Student: What surface of the target does the binder cover?

Tutor: The target is PsbQ, a cyanobacterial photosystem II protein. Our nanobody covers a largely hydrophobic, mostly helical face with charged residues scattered around it. Every structure and outcome here is computed, and none rests on a binding measurement.

Student: Here is the target: MLRVPGVVADLTTSLTVEEKVAFRRQSIRVMKEQFELATVAAKAQDYAIARDNFFVPGRRIWFMFGGTIKRQSPTLYEPLQSRLNRINTSLGQSRPQQNALMSDLQEVNRLMQQAVTTSDANL

And the starting nanobody: QVQLVESGGGLVQAGGSLRLSCAASGYTSSLFVIGWYRQAPGKERELVAGIFILVRFTYYADSVKGRFTISRDNAKNTVYLQMNSLKPEDTAVYYCAALDLVTFSPLYWGQGTQVTVSS

Predicted complex (target, then binder):
């Protein structure tokens, strides 16, 4: 591990309030896009592609920004977290239950649209 | 193991341009933010520009907005900093860093490349 001399600022302290808002809004939009791509793949029963779009980009962004949704829209956070956990378990299986997985993904997509709308409105 | 290698520094006259490169090996670009930092003599290292690869978001310090552009070549796993309209106050050692998306803390640093802008 290299010593890091003289580091003074990270990105969170260097961004203005407006830049933080823009970053959060963009992150929520990208998360929604990744869950939609996972949904299309799962509908075609291409679970490898569904996993790729769900776990790496989609769930990783959720880990980073779920707290923003919880603060701004707690009534969206709880069902989103619950459905994402169910999808995580389902896509971790070699043979997901197709109808249940699609129901959970479709509900996530609906809730994510509300999250995008709420993020745009809370400027 | 992630390694970052900067290149493209040098001596340039004020008003000139340089392009810095940060080549990453072992790096999974979807998991990190790449930041360019600079450190002038006697000063602390400061963040100049960043790219949040996963969410396609860029950041610029006020002192470089409109003059510097950060970009990425996915095929080469390389991040660039295009520096235009250079000023003597841009003189510094420039470092790229890979930052954790959760903590935004630098995890890996390059060795740095010197940029010198003469008047």
């Amino acid at each position: 591990m290299l010593r890091v001399p003289g580091v003074v600022a990270d990105l969170t302290t260097s961004l203005t309030v407006e830049e933080k808002v823009a970053f959060r809004r963009q992150s929520i939009r990208v998360m929604k896009e990744q869950f939609e791509l996972a949904t299309v793949a799962a509908k075609a029963q291409d679970y490898a592609i569904a996993r790729d779009n769900f776990f790496v980009p989609g769930r990783r962004i959720w880990f980073m920004f779920g707290g923003t949704i919880k603060r701004q829209s707690p009534t969206l956070y709880e069902p989103l977290q619950s459905r994402l956990n169910r999808i995580n378990t389902s896509l971790g299986q070699s043979r997901p239950q197709q109808n249940a997985l699609m129901s959970d993904l479709q509900e996530v997509n609906r809730l994510m649209q509300q999250a995008v709308t709420t993020s745009d409105a809370n400027l | 193991q992630v390694q970052l290698v900067e290149s493209g520094g040098g001596l340039v006259q004020a008003g000139g341009s340089l392009r810095l490169s940060c080549a990453a090996s072992g790096y999974t670009s979807s998991l990190f933010v790449i930041g360019w930092y600079r450190q002038a003599p006697g000063k602390e290292r400061e963040l100049v520009a960043g790219i949040f690869i996963l969410v396609r978001f860029t950041y610029y310090a006020d002192s470089v907005k409109g003059r510097f552009t950060i970009s990425r070549d996915n095929a080469k796993n390389t991040v660039y900093l295009q520096m235009n309209s250079l000023k003597p106050e841009d003189t510094a050692v420039y470092y790229c860093a890979a930052l954790d998306l959760v903590t935004f803390s630098p995890l890996y640093w390059g060795q740095g490349t010197q940029v010198t802008v003469s008047s």

Numbering runs sequentially along each chain, with no antibody scheme. Each candidate alters the template, our best design so far. What does T28K do, at a CDR1 position with no lasting target contact?

Tutor: Predicted affinity is about the same, so the template stays. The lysine finds no partner either, though binder F52 loses touch with target L11.

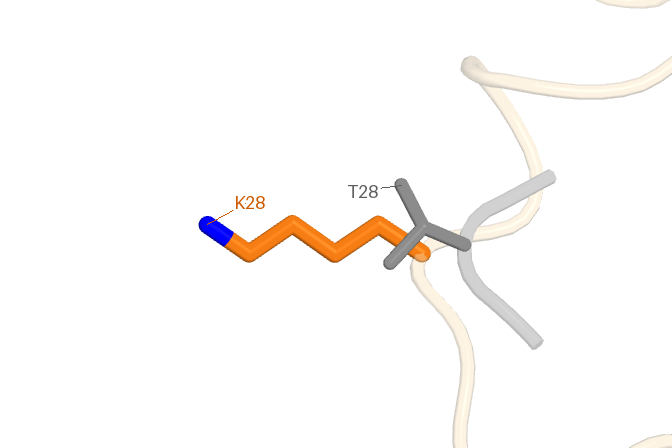
T28K, with no target residue near enough to draw; close-ups show old side chains in gray, new ones in orange and target residues in blue. Each close-up shows one of several predicted models, with close polar atoms joined by dashes; the discussion ignores those that don't recur across predictions.

Student: Next is V55I/F57L, in CDR2. V55 touches target F23, S27 and I61, with a backbone hydrogen bond to Q26, while F57 rests against A22 and F23.

Tutor: It comes out behind in the prediction, with no reliable placement on the target. This patch may be particular about shape, but neither change can be blamed alone.

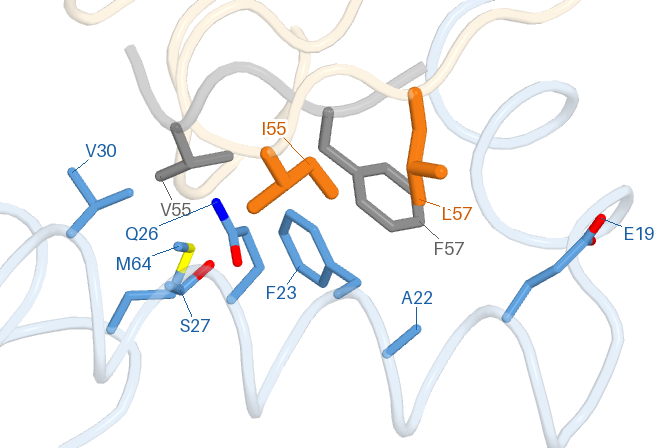
V55I/F57L, with target residues including A22, F23, Q26 and S27.

Student: And L101I/F104Y, in CDR3? L101 contacts target R60 and M64, and F104 contacts L11 and F23.

Tutor: The modelled interface improves, and this becomes the template. I101 keeps M64, while Y104 only grazes it. Those sparser contacts don't explain the gain, and the credit belongs to the pair.

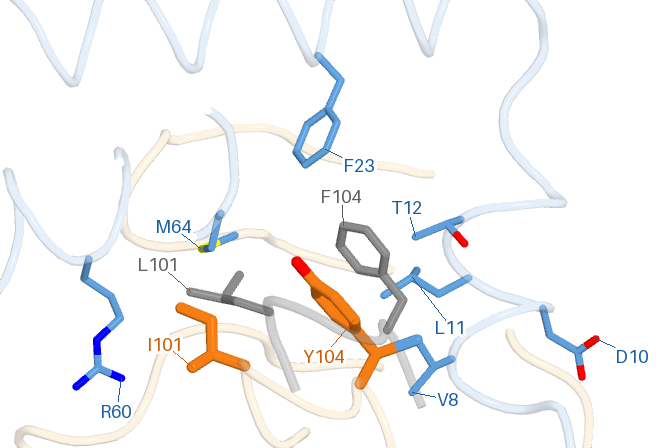
L101I/F104Y, with target residues including L11, F23, R60 and M64.

Student: What about L54N/Y104R? In CDR2, L54 now lies against target R60 and I61, and Y104 has that light touch on M64.

Tutor: The prediction is essentially level, so neither is kept. N54 meets target P57, R104 has no stable partner, and binder L99 picks up V8. Small losses and gains may cancel.

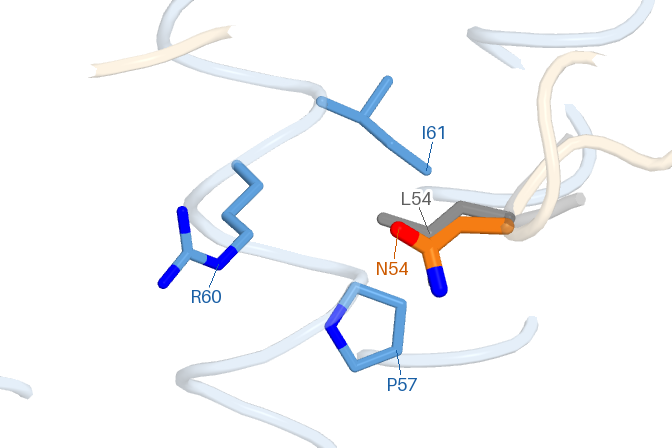
L54N, with target P57, R60 and I61.

Student: R56G removes the CDR2 side chain that forms a salt bridge with target E33. What follows?

Tutor: Predicted affinity hardly moves, and R56 stays. The glycine brushes target Q26, binder V55 gains contact with Q26, and I101 loses M64. The bridge seems dispensable in this template, perhaps because water competes for exposed charges.

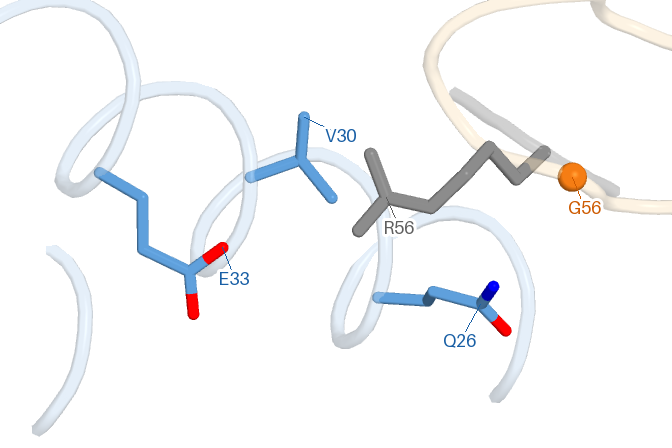
R56G, with target Q26, V30 and E33.

Student: How about F52S? That CDR2 ring sits against target L11 and F23.

Tutor: The modelled interface deteriorates sharply, and no trustworthy binding arrangement emerges. A small, polar serine probably cannot cover those hydrophobic side chains.

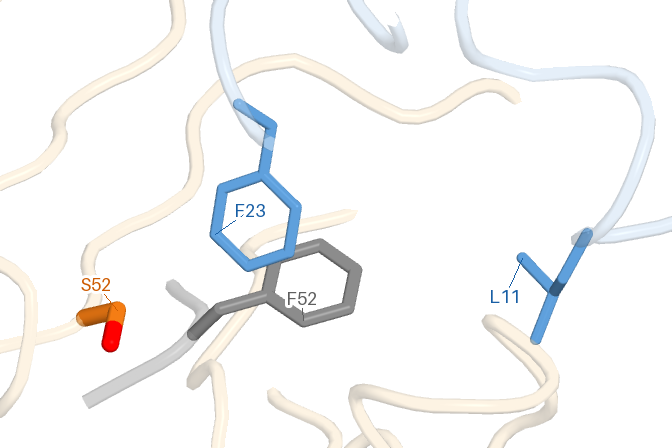
F52S, with target L11 and F23.

Student: Then L54K, replacing the leucine beside target R60 and I61?

Tutor: Predicted affinity is lower. The lysine contacts P57 instead, as asparagine did. Since uncharged asparagine was tolerated, albeit alongside another change, the trouble may be positive charge near R60.

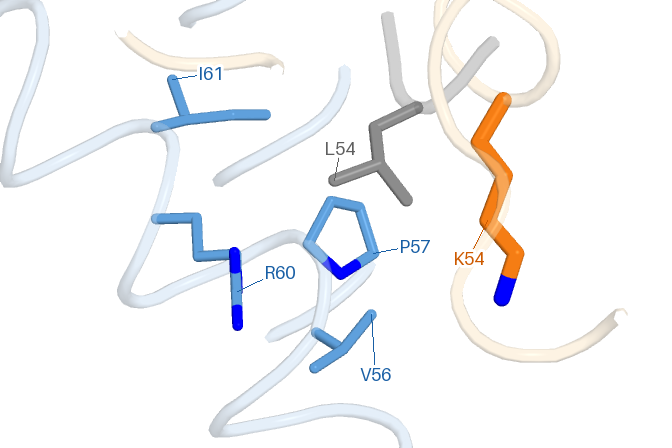
L54K, with target V56, P57, R60 and I61.

Student: What happens with F52P, again at the ring touching target L11 and F23?

Tutor: It falls far behind in the prediction, with no dependable docking position. Proline restricts the backbone, but what it shares with serine is the missing large ring, the likelier common cause.

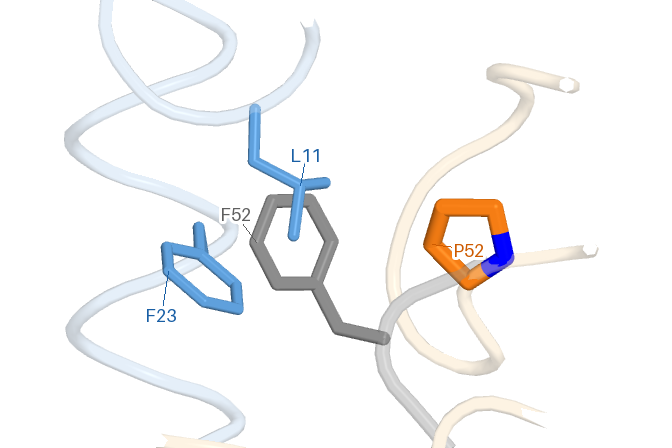
F52P, with target L11 and F23.

Student: Now L99E, in CDR3, where the leucine only skims target L11.

Tutor: Predicted affinity is much higher, making this the template. E99 nestles against target G6, V7 and V8, hydrogen-bonds to the backbone of V7 and V8, and forms a salt bridge with R60. Exposed backbone amides at the start of a helix suit a carboxylate, which plausibly explains the gain. Elsewhere, binder F32 gains I61, F52 gains V8 and L54 gains V30, while V55 loses I61 and I101 loses M64.

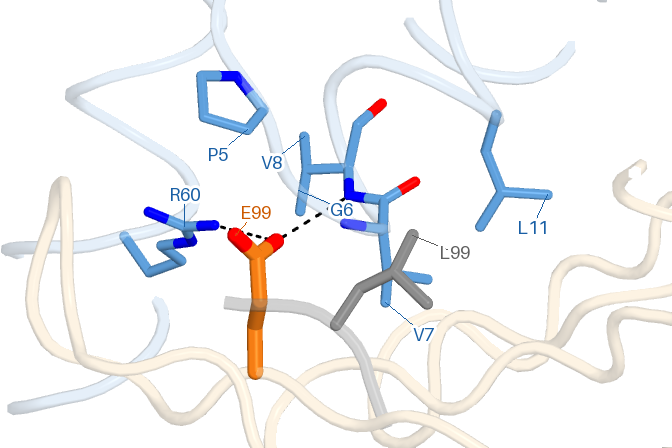
L99E, with target residues including G6, V7, V8 and R60.

Student: And F57I? The phenylalanine currently spans target L15, A22 and F23.

Tutor: That comes out well behind in the prediction. I57 touches F23 and Q26 instead. Binder V55 loses its hydrogen bond to Q26, Y59 loses L15, and F52 loses V8. Hydrophobicity alone seems insufficient; the broad, flat ring probably helps seat its neighbours.

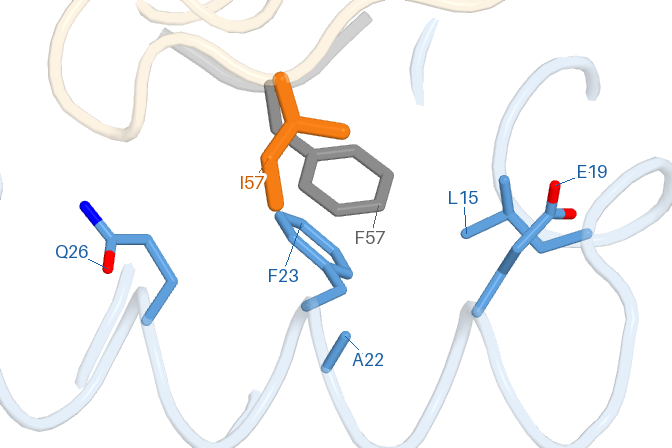
F57I, with target L15, E19, A22, F23 and Q26.

Student: What of F57N/D100Q? It replaces the same ring, plus a CDR3 aspartate that just reaches target R60.

Tutor: The modelled interface deteriorates greatly. N57 retains only F23, while Q100 makes a backbone hydrogen bond with R60. The V55 hydrogen bond goes again, as do binder K65's salt bridge to E19 and Y104's contact with F63. Losing the ring is a likely cause, given F57I, though D100Q may contribute.

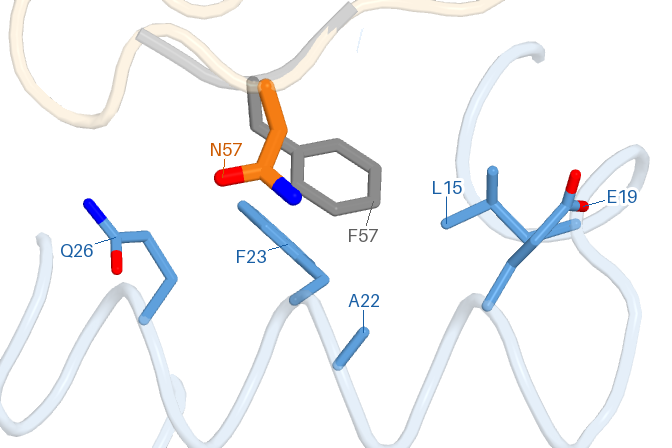
F57N, with target L15, E19, A22, F23 and Q26.

Student: Next, Y104K. In this template the tyrosine leans on target F63.

Tutor: Predicted affinity is lower, and the binder shifts position. K104 merely grazes target A9. Binder F32 loses V8, R60 and I61, while F52 gains L15 and L54 gains R60 and I61. The aromatic contact may steady this arrangement; arginine was tolerated in a paired change when the tyrosine had little to hold.

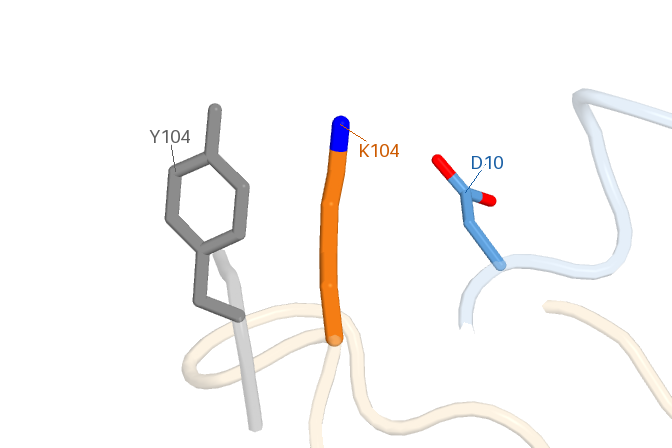
Y104K, with the old binder laid onto the new pose and target D10 drawn.

Student: How does I51M/D100E fare? I51, in CDR2, has no consistent target contact, and D100 lightly touches R60.

Tutor: It comes out ahead in the prediction and becomes the template. M51 brushes target L11, E100 has no lasting partner, and binder F32 loses I61. The contacts offer no clear explanation, and neither change is isolated.

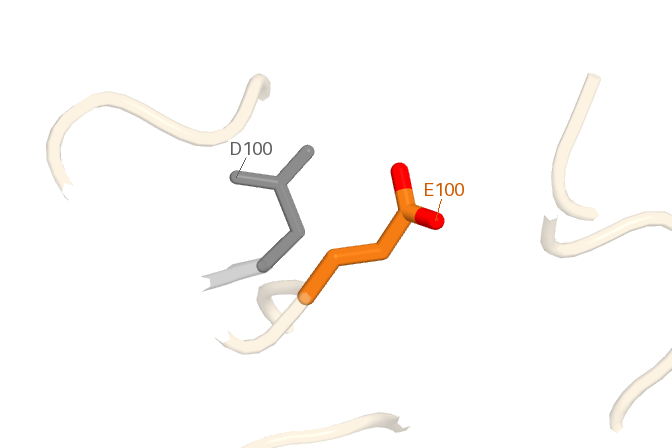
D100E, with no target residue near enough to draw.

Student: And E99Y/T103Y, both in CDR3? E99 now contacts target G6 and hydrogen-bonds to V7's backbone, while T103 touches F63.

Tutor: Predicted affinity is far lower. Y99 touches V8 without that hydrogen bond, and Y103 contacts R60 and F63. Other contacts shuffle, with binder Y37 gaining V7 and F32 losing V8. Losing the carboxylate probably hurts, but the extra bulk at 103 could too.

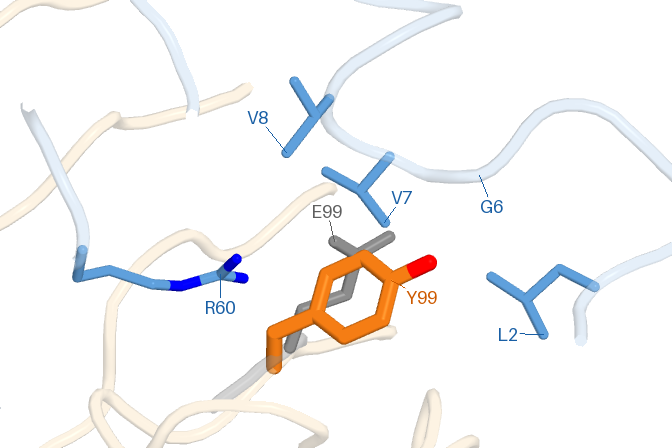
E99Y, with target residues including G6, V7, V8 and R60.

Student: What about R56K/Y104K? R56 pairs with target E33, and Y104 rests on F63.

Tutor: The modelled interface deteriorates markedly. K56 keeps the charge but not the bridge, only skimming Q26, and K104 has no settled contact. Y104K was already unfavorable alone and R56G was neutral, but both were in earlier templates, so the loss can't be divided between these changes.

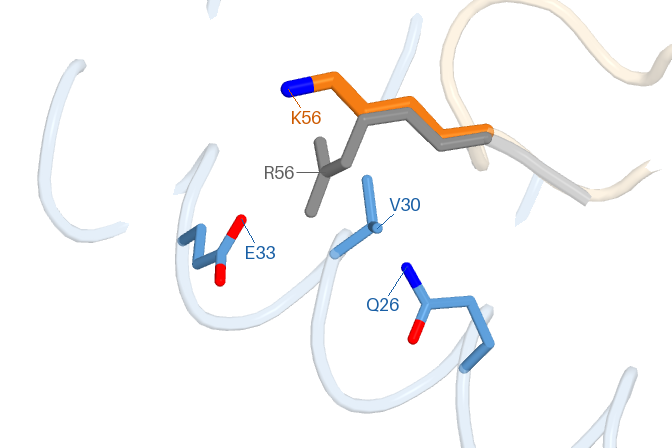
R56K, with target Q26, V30 and E33.

Student: Which design is best overall?

Tutor: The one carrying I51M/L99E/D100E/L101I/F104Y. It comes out far ahead of the start in the prediction, with a confidently modelled interface.

Its sequence is: QVQLVESGGGLVQAGGSLRLSCAASGYTSSLFVIGWYRQAPGKERELVAGMFILVRFTYYADSVKGRFTISRDNAKNTVYLQMNSLKPEDTAVYYCAAEEIVTYSPLYWGQGTQVTVSS

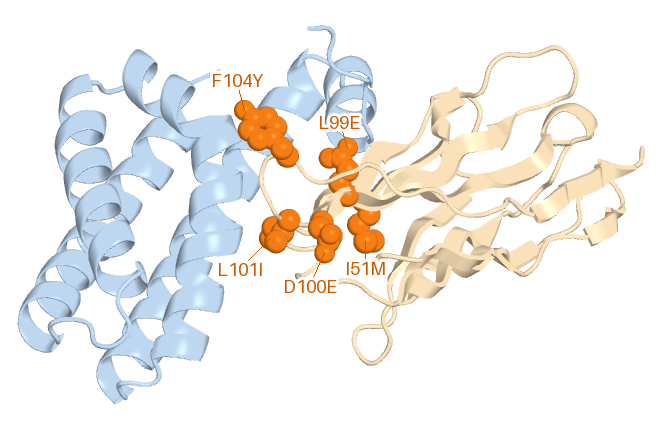
The final complex, with the target pale blue, the binder pale orange and side chains that differ from the start as orange spheres.

Student: So what does this target want from a binder?

Tutor: The predictions favor aromatic rings at binder positions 52 and 57, covering the hydrophobic patch around target L11, L15 and F23. Beside them, the best design keeps V55 hydrogen-bonded through its backbone to Q26, and Y59 against L11, S14 and L15. They also favor glutamate at 99, meeting the backbone near target V7; its bridge to R60 is absent from the final model. Tyrosine at 104, against target F63, is preferred to lysine.

Methionine at 51, glutamate at 100 and isoleucine at 101 are supported only within paired changes, and the salt bridge from binder R56 to target E33 looks less certain to matter. The predictions argue against removing either CDR2 phenylalanine, giving up the carboxylate at 99, or putting lysine at 54 or 104.